Tuning a nanobody against a LuxR family regulator

The starting design is a nanobody that rests all three of its binding loops (the CDRs), along with part of its framework, on a mostly helical surface of a LuxR family transcriptional regulator from Planctomycetota. The target sequence may represent just one domain of that protein.

Target: MLFAADLQVFSETEWADLHRNLGLSRRQAQIVERLLCGRSDKQIAKELEVSVPTVRTHLGRLFMRFGVADRCELILHMFTCFREQCRRFECPRCM

Starting nanobody: EVQLVESGGGVVQPGGSLRLSCVASRIYSRMRRHAWYRQTPGNQRDWLATINAKGIQYYADSVKGRFTVSRDNAKNTVYLQMNSLRPEDTALYYCRDFRSFYWGQGTLVTVSS

Predicted complex (target, then binder):
């Protein structure tokens, strides 16, 4: 049983804008979305019906692509992008 | 607002070299993380290279050994040195700092045989 919606950091529209802004592939977006909901590598692998090494390979490529060292820095990168997105659209949440 | 402007594209023969530049529309005191991508018509943008805040460089396998990403913080500019160019490197090239919402116009590289 999955409770991803209970742990979402970004609304559906906020995530869609981030996804588009970052230029993520469908598979990359699926992984990052679940990572942002607090899923472990094992949980992501189970939900996407892939192996854990496959998830880790995708994460490693994302780390390289965004120039971050680990999943913590990847998460911080996502929030940095969100803050910039919010300011550019004069979002009430940020101002 | 911050926009990144790509330049330095052109027509070059196979085996040739080009250096692309990526500069912010406004000058910032620091440059953090930048990535280069390229796109051919009808295809998704392909990631090529990234330089992070510490200056550590990452490359896609398709360009490793031929392309070099670098940064000049004094000029607020990121470069992509492209050597040993091949016809398949023909594409529209983009840079990102991930603070921009939108992709820029890109700079066209044509490698004609």
């Amino acid at each position: 049983m999955l409770f991803a919606a209970d742990l979402q950091v970004f609304s559906e529209t906020e995530w869609a804008d981030l996804h588009r802004n970052l230029g993520l592939s469908r598979r990359q977006a699926q992984i990052v979305e679940r990572l942002l909901c607090g899923r472990s590598d094992k949980q992501i692998a189970k939900e996407l019906e892939v192996s854990v090494p496959t998830v880790r390979t995708h994460l490693g490529r994302l780390f390289m692509r965004f120039g971050v060292a680990d999943r913590c820095e990847l998460i911080l990168h996502m929030f940095t992008c969100f803050r910039e997105q919010c300011r550019r659209f004069e979002c009430p949440r940020c101002m | 607002e911050v926009q990144l402007v790509e330049s330095g594209g052109g027509v070059v023969q196979p085996g040739g070299s080009l250096r692309l530049s990526c500069v912010a529309s406004r000058i910032y005191s620091r440059m953090r993380r930048h990535a280069w991508y390229r796109q051919t018509p009808g295809n998704q943008r392909d990631w090529l290279a990234t330089i992070n805040a510490k200056g550590i460089q990452y490359y896609a396998d398709s360009v490793k050994g031929r392309f070099t990403v670098s940064r000049d913080n004094a000029k607020n500019t990121v470069y992509l040195q492209m050597n040993s160019l091949r016809p398949e490197d023909t594409a529209l090239y983009y840079c990102r700092d991930f603070r921009s919402f939108y992709w820029g116009q890109g700079t066209l590289v044509t490698v004609s045989s």

Residues are numbered sequentially along each chain, without an antibody numbering scheme. The nanobody's Arg33 in CDR1, framework residues Tyr37 and Trp47, and Thr50, Asn52 and Tyr58 in CDR2 gather around the target stretch from Met64 to Gly67. CDR3 reaches target residues Asn21, Phe66, His77, Glu84, Gln85 and Phe89.

Each trial mutates the best design so far, called the parent, and is compared with it. All structures and outcomes here are computed predictions about the interface, not measurements.

What happens when Phe101Met puts a flexible side chain in place of a CDR3 ring?

Result: Predicted binding is about the same. Phenylalanine lies against target Asn21, Gln85 and Phe89, and methionine keeps the latter two contacts. Another sizeable hydrophobic group seems able to do the job, but with no gain, the parent keeps Phe101.

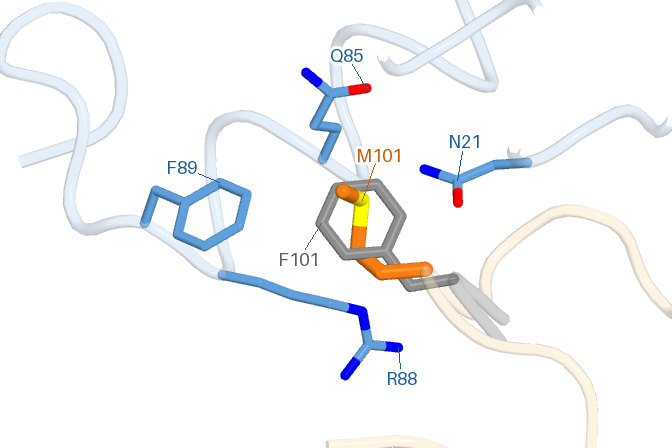
Phe101Met is shown with the old side chain in gray, the new one in orange, and target residues Asn21, Gln85, Arg88 and Phe89 in blue. Each close-up shows one of several predicted models, with close polar atoms joined by dashes; the text follows the consensus of the predictions, so the two can differ.

What does Arg96Lys, an exchange of positive residues in CDR3, do?

Result: It is predicted to leave binding essentially unchanged. Lysine preserves arginine's hydrogen bond to the backbone of target Asn21, adds another to that residue and rests against it. Meanwhile, the nanobody's Phe101 trades target Asn21 for Asp17. The extra bond brings no net benefit, and Arg96 stays.

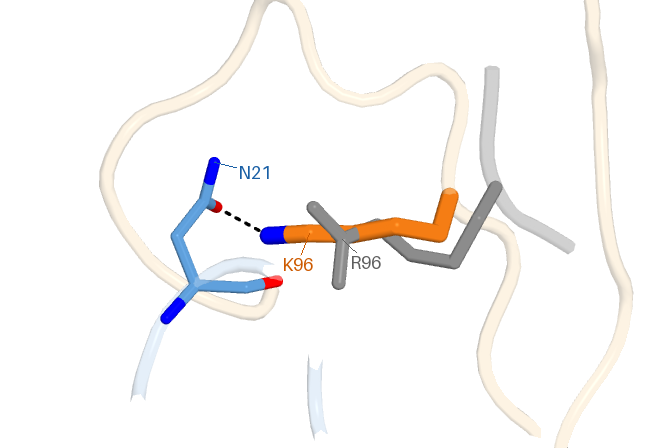
Arg96Lys is shown beside target Asn21.

How does Ser100Thr, which adds a methyl group in CDR3, fare?

Result: Binding is predicted to hold steady. Serine only grazes target Asn21, and threonine has no consistent partner, although the nanobody's Tyr102 gains contact with target Arg88. Position 100 seems peripheral in this pose, and the mutation is set aside.

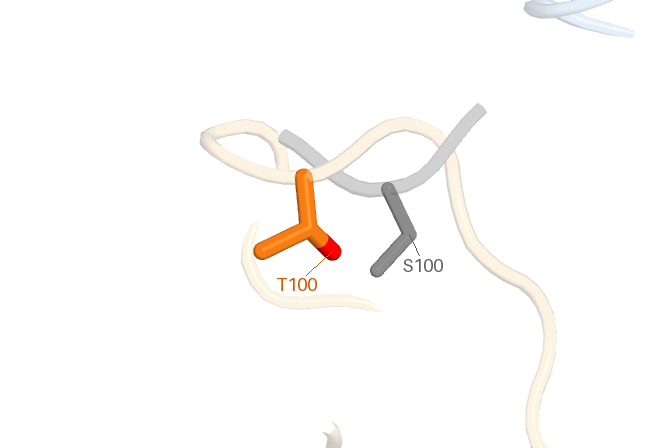
Ser100Thr is shown with no target residue near enough to draw.

What if Arg99Ile replaces a CDR3 charge with a branched hydrocarbon?

Result: No real change in binding is predicted. Both side chains lean on target Glu84. Arginine makes no salt bridge with that glutamate, which may be why its charge is dispensable. The starting design remains the parent.

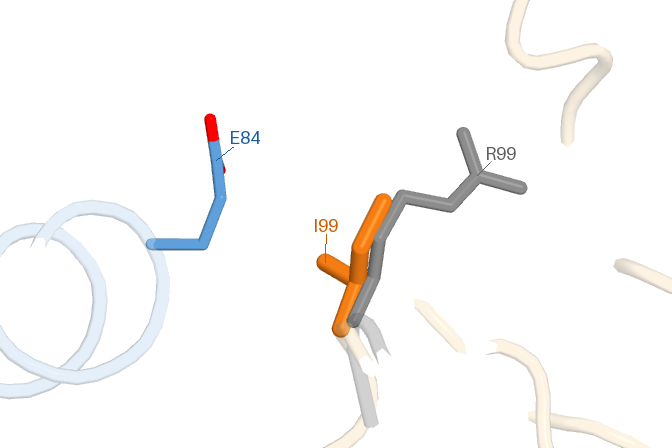
Arg99Ile is shown next to target Glu84.

What comes of changing all three loops with Arg33Phe, Tyr58Phe and Arg96Asn?

Result: Together they leave predicted binding about level. Position 33 exchanges hydrogen bonds to the backbone of target Phe66 and Gly67 for packing against Phe66 and His77. Phe58 still meets target Met64 and Gly67, while Asn96 loses the bond to target Asn21. Gains and losses may cancel, and none of the three is kept.

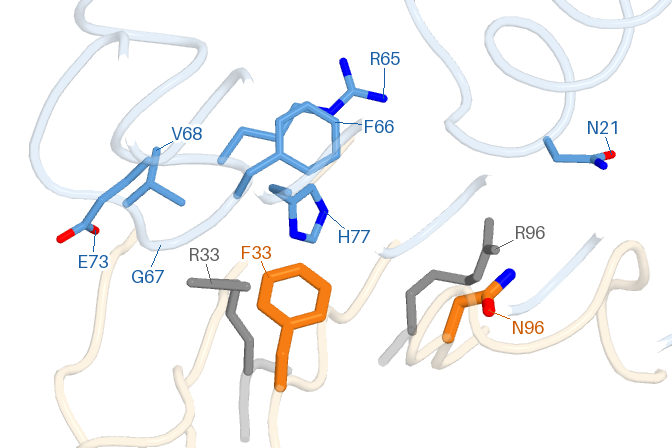
Arg33Phe and Arg96Asn are shown among target residues including Asn21, Phe66, Gly67 and His77.

How does the interface respond to Tyr58Met in CDR2?

Result: This mutation is predicted to diminish binding sharply. Tyrosine lies against target Met64 and Gly67, whereas the methionine variant cannot be placed reliably on the target. Glycine leaves its backbone exposed, and a flat ring may cover that surface better than a flexible chain. Tyr58 stays.

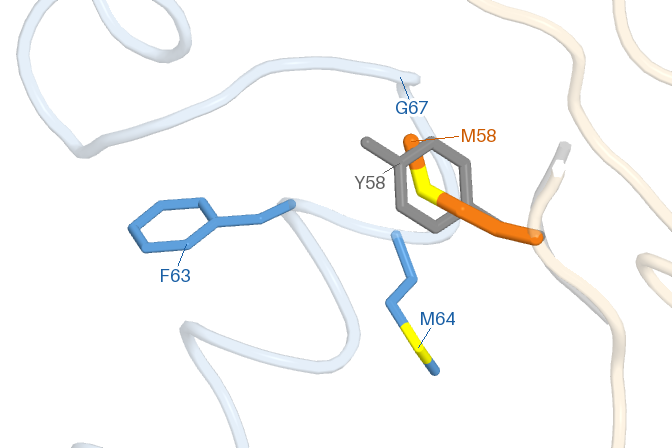
Tyr58Met is shown with target Phe63, Met64 and Gly67.

What follows when Phe98Leu makes a hydrophobic CDR3 residue smaller?

Result: Leucine is predicted to boost binding. Phenylalanine touches target Phe66 and His77, while leucine keeps only Phe66, and the pose shifts. The nanobody's Arg33 now packs against target His77, Arg99 against Thr80 and Phe101 against Glu84, although Arg96 loses its bond to target Asn21. The smaller side chain may let its neighbors settle more favorably. Phe98Leu joins the parent.

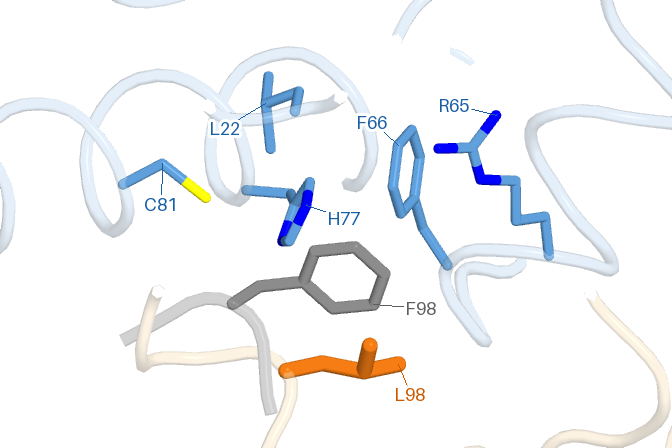
Phe98Leu is shown among target Leu22, Arg65, Phe66, His77 and Cys81.

What is the effect of Gln57Thr in CDR2?

Result: Predicted binding scarcely moves. Neither side chain makes lasting contact with the target, which probably explains the indifference. The parent keeps Gln57.

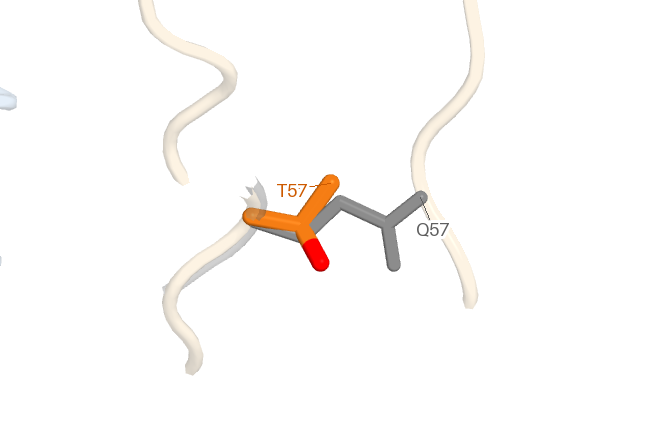
Gln57Thr is shown with no target residue in drawing range.

What happens when Thr50Tyr brings an aromatic ring into CDR2?

Result: The change is predicted to diminish binding greatly. Threonine sits against target Arg65 and hydrogen bonds to its backbone, but the variant has no dependable pose. Tyrosine carries its hydroxyl much farther out, so it probably cannot make that bond in the same space. Thr50 stays.

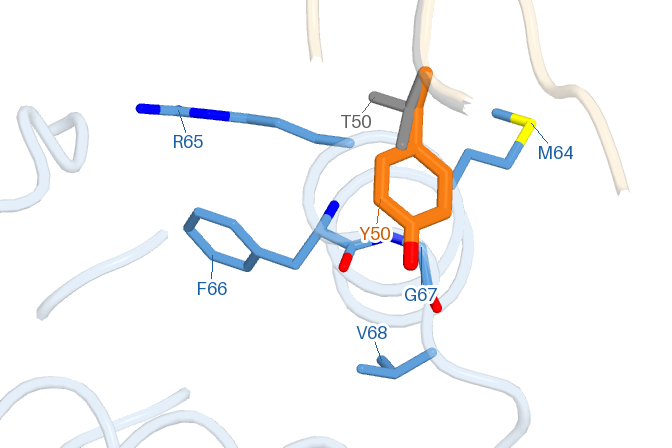
Thr50Tyr is laid onto the parent's pose beside target residues Met64 through Val68.

How do Arg33Ser, Tyr59Asn and Phe101Leu fare together?

Result: The trio is predicted to diminish binding. Ser33 gives up arginine's contacts with target Phe66, Gly67 and His77, and position 59 has no regular partner before or after. Leu101 keeps target Asn21, Leu22, Cys81 and Gln85 but loses Glu84 and Arg88. New hydrogen bonds, from Arg96 to the target's Asn21 backbone and from the Leu98 backbone to target His77, apparently fail to compensate. No single mutation can be blamed, and all are dropped.

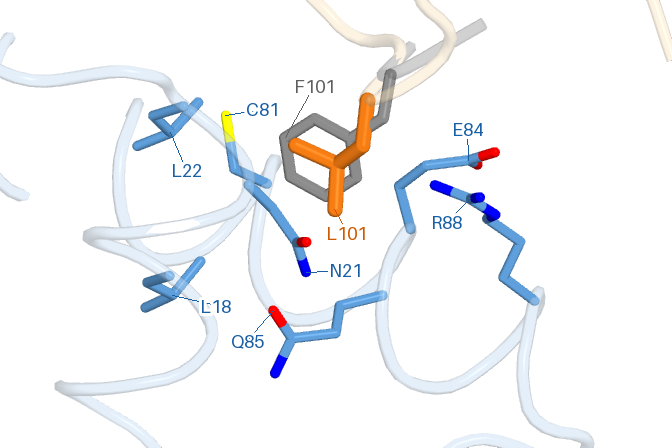
Phe101Leu is shown among target residues including Asn21, Leu22, Cys81, Glu84, Gln85 and Arg88.

What does Arg99His do in CDR3?

Result: Histidine is predicted to diminish binding. Both residues rest on target Thr80, so the contacts do not explain the difference. The parent is unchanged.

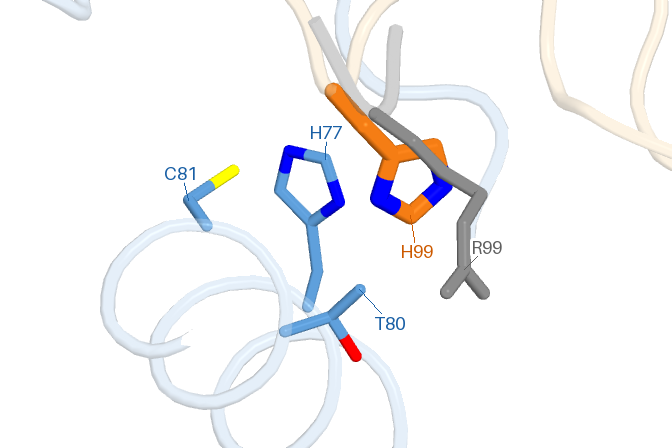
Arg99His is shown with target His77, Thr80 and Cys81.

What if Asn52Gln lengthens a CDR2 side chain by one carbon?

Result: The longer amide is predicted to diminish binding. Glutamine keeps asparagine's contact with target Gly67 and even adds a hydrogen bond to its backbone. The contacts give no reason for the loss, though a longer, more flexible chain may fit less comfortably. Asn52 stays.

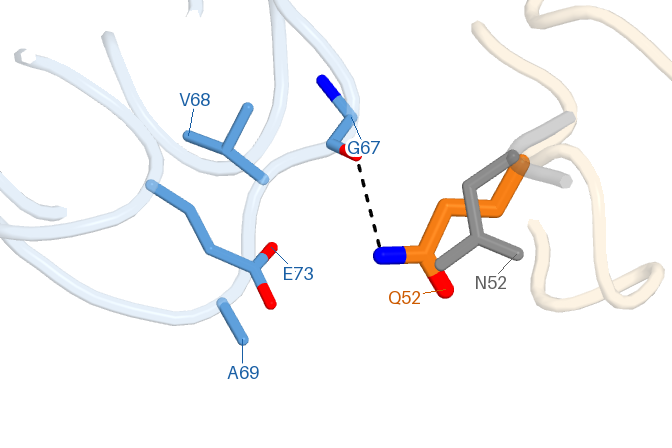
Asn52Gln is shown near target Gly67, Val68, Ala69 and Glu73.

How does Arg99Ile fare in the parent that carries Leu98?

Result: Here it is predicted to boost binding. Arginine touches only target Thr80, while isoleucine spans Thr80 and Glu84, a helical turn apart. The nanobody's Asn52 and Arg96 gain hydrogen bonds to the target backbone at Gly67 and Asn21, respectively. Phe101 trades target Glu84 for Leu18, and Arg33 stops packing against target Gly67 and His77. Since this mutation was neutral earlier, its value seems to depend on the pose that Leu98 brings. Arg99Ile is carried forward.

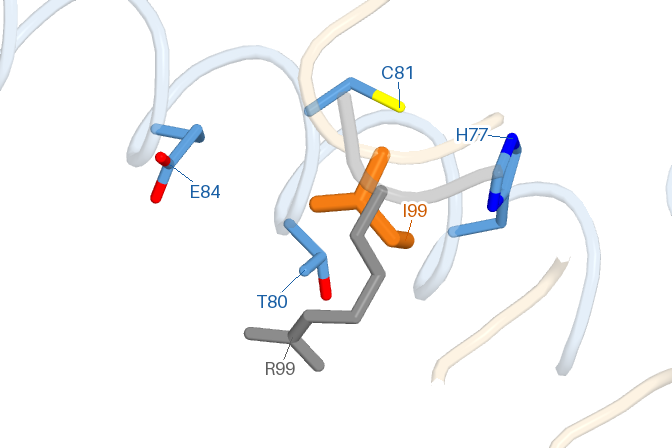
Arg99Ile is shown alongside target His77, Thr80, Cys81 and Glu84.

What comes of combining Thr50Ala, Leu98Pro and Tyr102Ala?

Result: The set is predicted to diminish binding severely, and no trustworthy pose emerges. In the parent, Thr50 and Tyr102 hydrogen bond to target Arg65 and Arg88, respectively, and Leu98 meets target Phe66. The alanines remove both hydroxyls, and proline constrains the CDR3 backbone. Any of these could contribute, and none is kept.

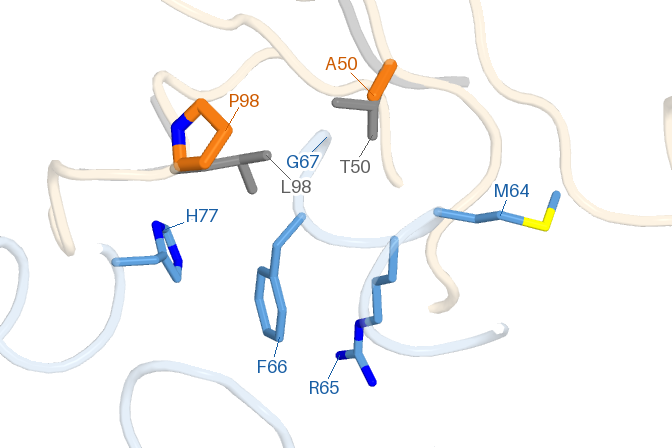
Leu98Pro and Thr50Ala are shown with target Met64, Arg65, Phe66, Gly67 and His77.

How does Thr50Tyr fare in the parent that carries Ile99?

Result: Once more, it is predicted to diminish binding steeply. Threonine's bond to the backbone of target Arg65 gives way to a complex with no clear arrangement. The same outcome in two parents suggests a local shortage of room, and Thr50 remains.

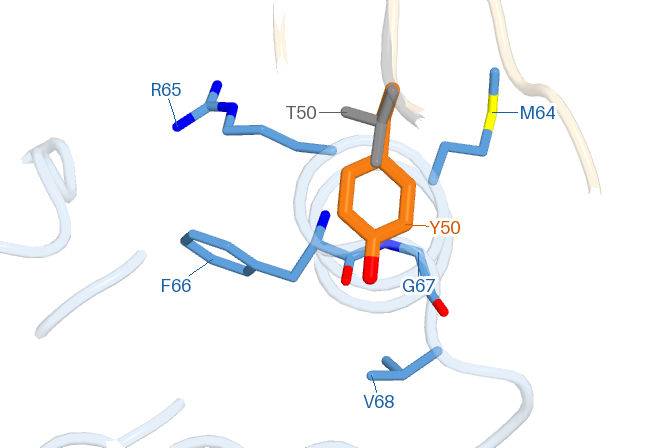
Thr50Tyr is overlaid on the parent's pose near target Met64, Arg65, Phe66, Gly67 and Val68.

What is the effect of Tyr58Leu in CDR2?

Result: Leucine here is predicted to diminish binding. It touches target Met64 and Gly67 just as tyrosine does, so the partners alone offer no explanation. With methionine also unfavorable and phenylalanine tolerated in a combination, a flat ring seems to matter. The parent keeps Tyr58.

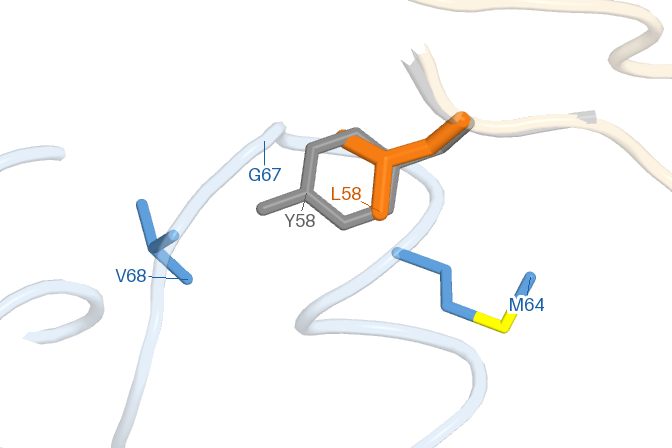
Tyr58Leu is shown beside target Met64, Gly67 and Val68.

What happens with Arg32Asn and Arg33Thr in CDR1, plus Asn52His in CDR2?

Result: These mutations are predicted to diminish binding by a wide margin. Position 32 has no persistent target contact either way. Thr33 loses arginine's bond to the backbone of target Phe66 and merely brushes that residue, while His52 touches target Gly67 without asparagine's hydrogen bond. Losing two neighboring bonds may be costly, but the effects cannot be separated. The parent stands.

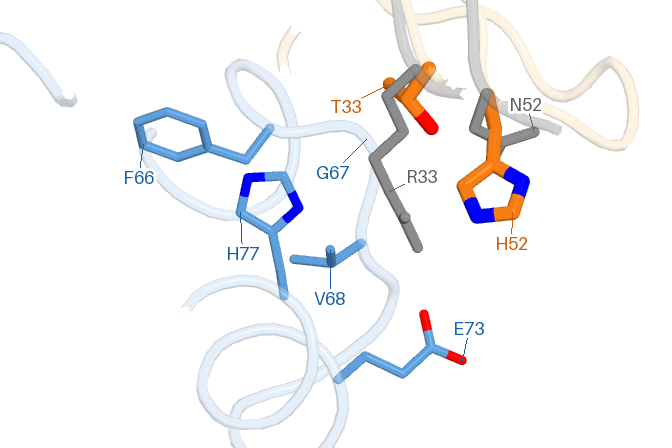
Arg33Thr and Asn52His are shown with target Phe66, Gly67, Val68, Glu73 and His77.

What happens with Arg33Ile and His34Met in CDR1, plus Ser100Thr in CDR3?

Result: This combination is predicted to boost binding. Ile33 gives up the bond to the backbone of target Phe66 and only skims Phe66 and His77, and position 34 has no stable target contact in either form. Where serine grazed target Glu84, Thr100 packs against it, and its backbone hydrogen bonds to target Arg88. That could help, but Ser100Thr alone was neutral in the starting design, so the credit belongs to the set. All three are kept.

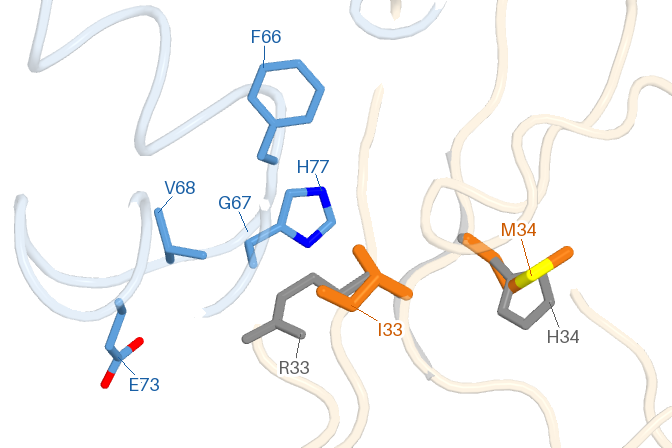
Arg33Ile and His34Met are shown near target Phe66, Gly67, Val68, Glu73 and His77.

The best design overall carries Arg33Ile, His34Met, Phe98Leu, Arg99Ile and Ser100Thr. Together they are predicted to boost binding greatly over the start, and the interface is modelled with confidence.

Final nanobody: EVQLVESGGGVVQPGGSLRLSCVASRIYSRMRIMAWYRQTPGNQRDWLATINAKGIQYYADSVKGRFTVSRDNAKNTVYLQMNSLRPEDTALYYCRDLITFYWGQGTLVTVSS

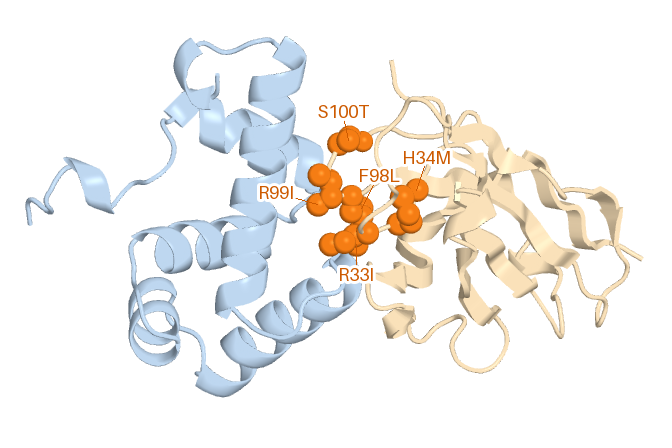
The final complex is shown with the target in pale blue, the nanobody in pale orange and the side chains that differ from the start as orange spheres.

Around the target's Met64 to Gly67 stretch, the predictions favor short polar side chains that bond to backbone, flanked by aromatic rings. The nanobody's Thr50 and Asn52 supply the bonds, and Trp47 and Tyr58 the rings, though Trp47 was never varied. Position 33 can do without arginine's hydrogen bonds in some settings, but its replacements appear only in combinations, with mixed outcomes.

Along the target's helices, the predictions favor well-fitted hydrophobic groups from CDR3: Leu98 on target Phe66, Ile99 across Thr80 and Glu84, and a large side chain such as Phe101 among Leu18, Asn21, Leu22, Cys81 and Gln85. Polar contacts complete the final interface, though their separate worth is unproven. The nanobody's Arg32 forms a salt bridge with target Glu84, Arg96 bonds to the backbone of target Asn21, the Leu98 backbone to target His77, and Tyr102 and the Thr100 backbone to target Arg88.

On the nanobody, the predictions argue against a bulky ring at 50, a longer amide at 52, a nonaromatic chain at 58 and histidine at 99. They favor overall fit above simply adding hydrogen bonds, and they reward isoleucine at 99 once leucine sits beside it at 98.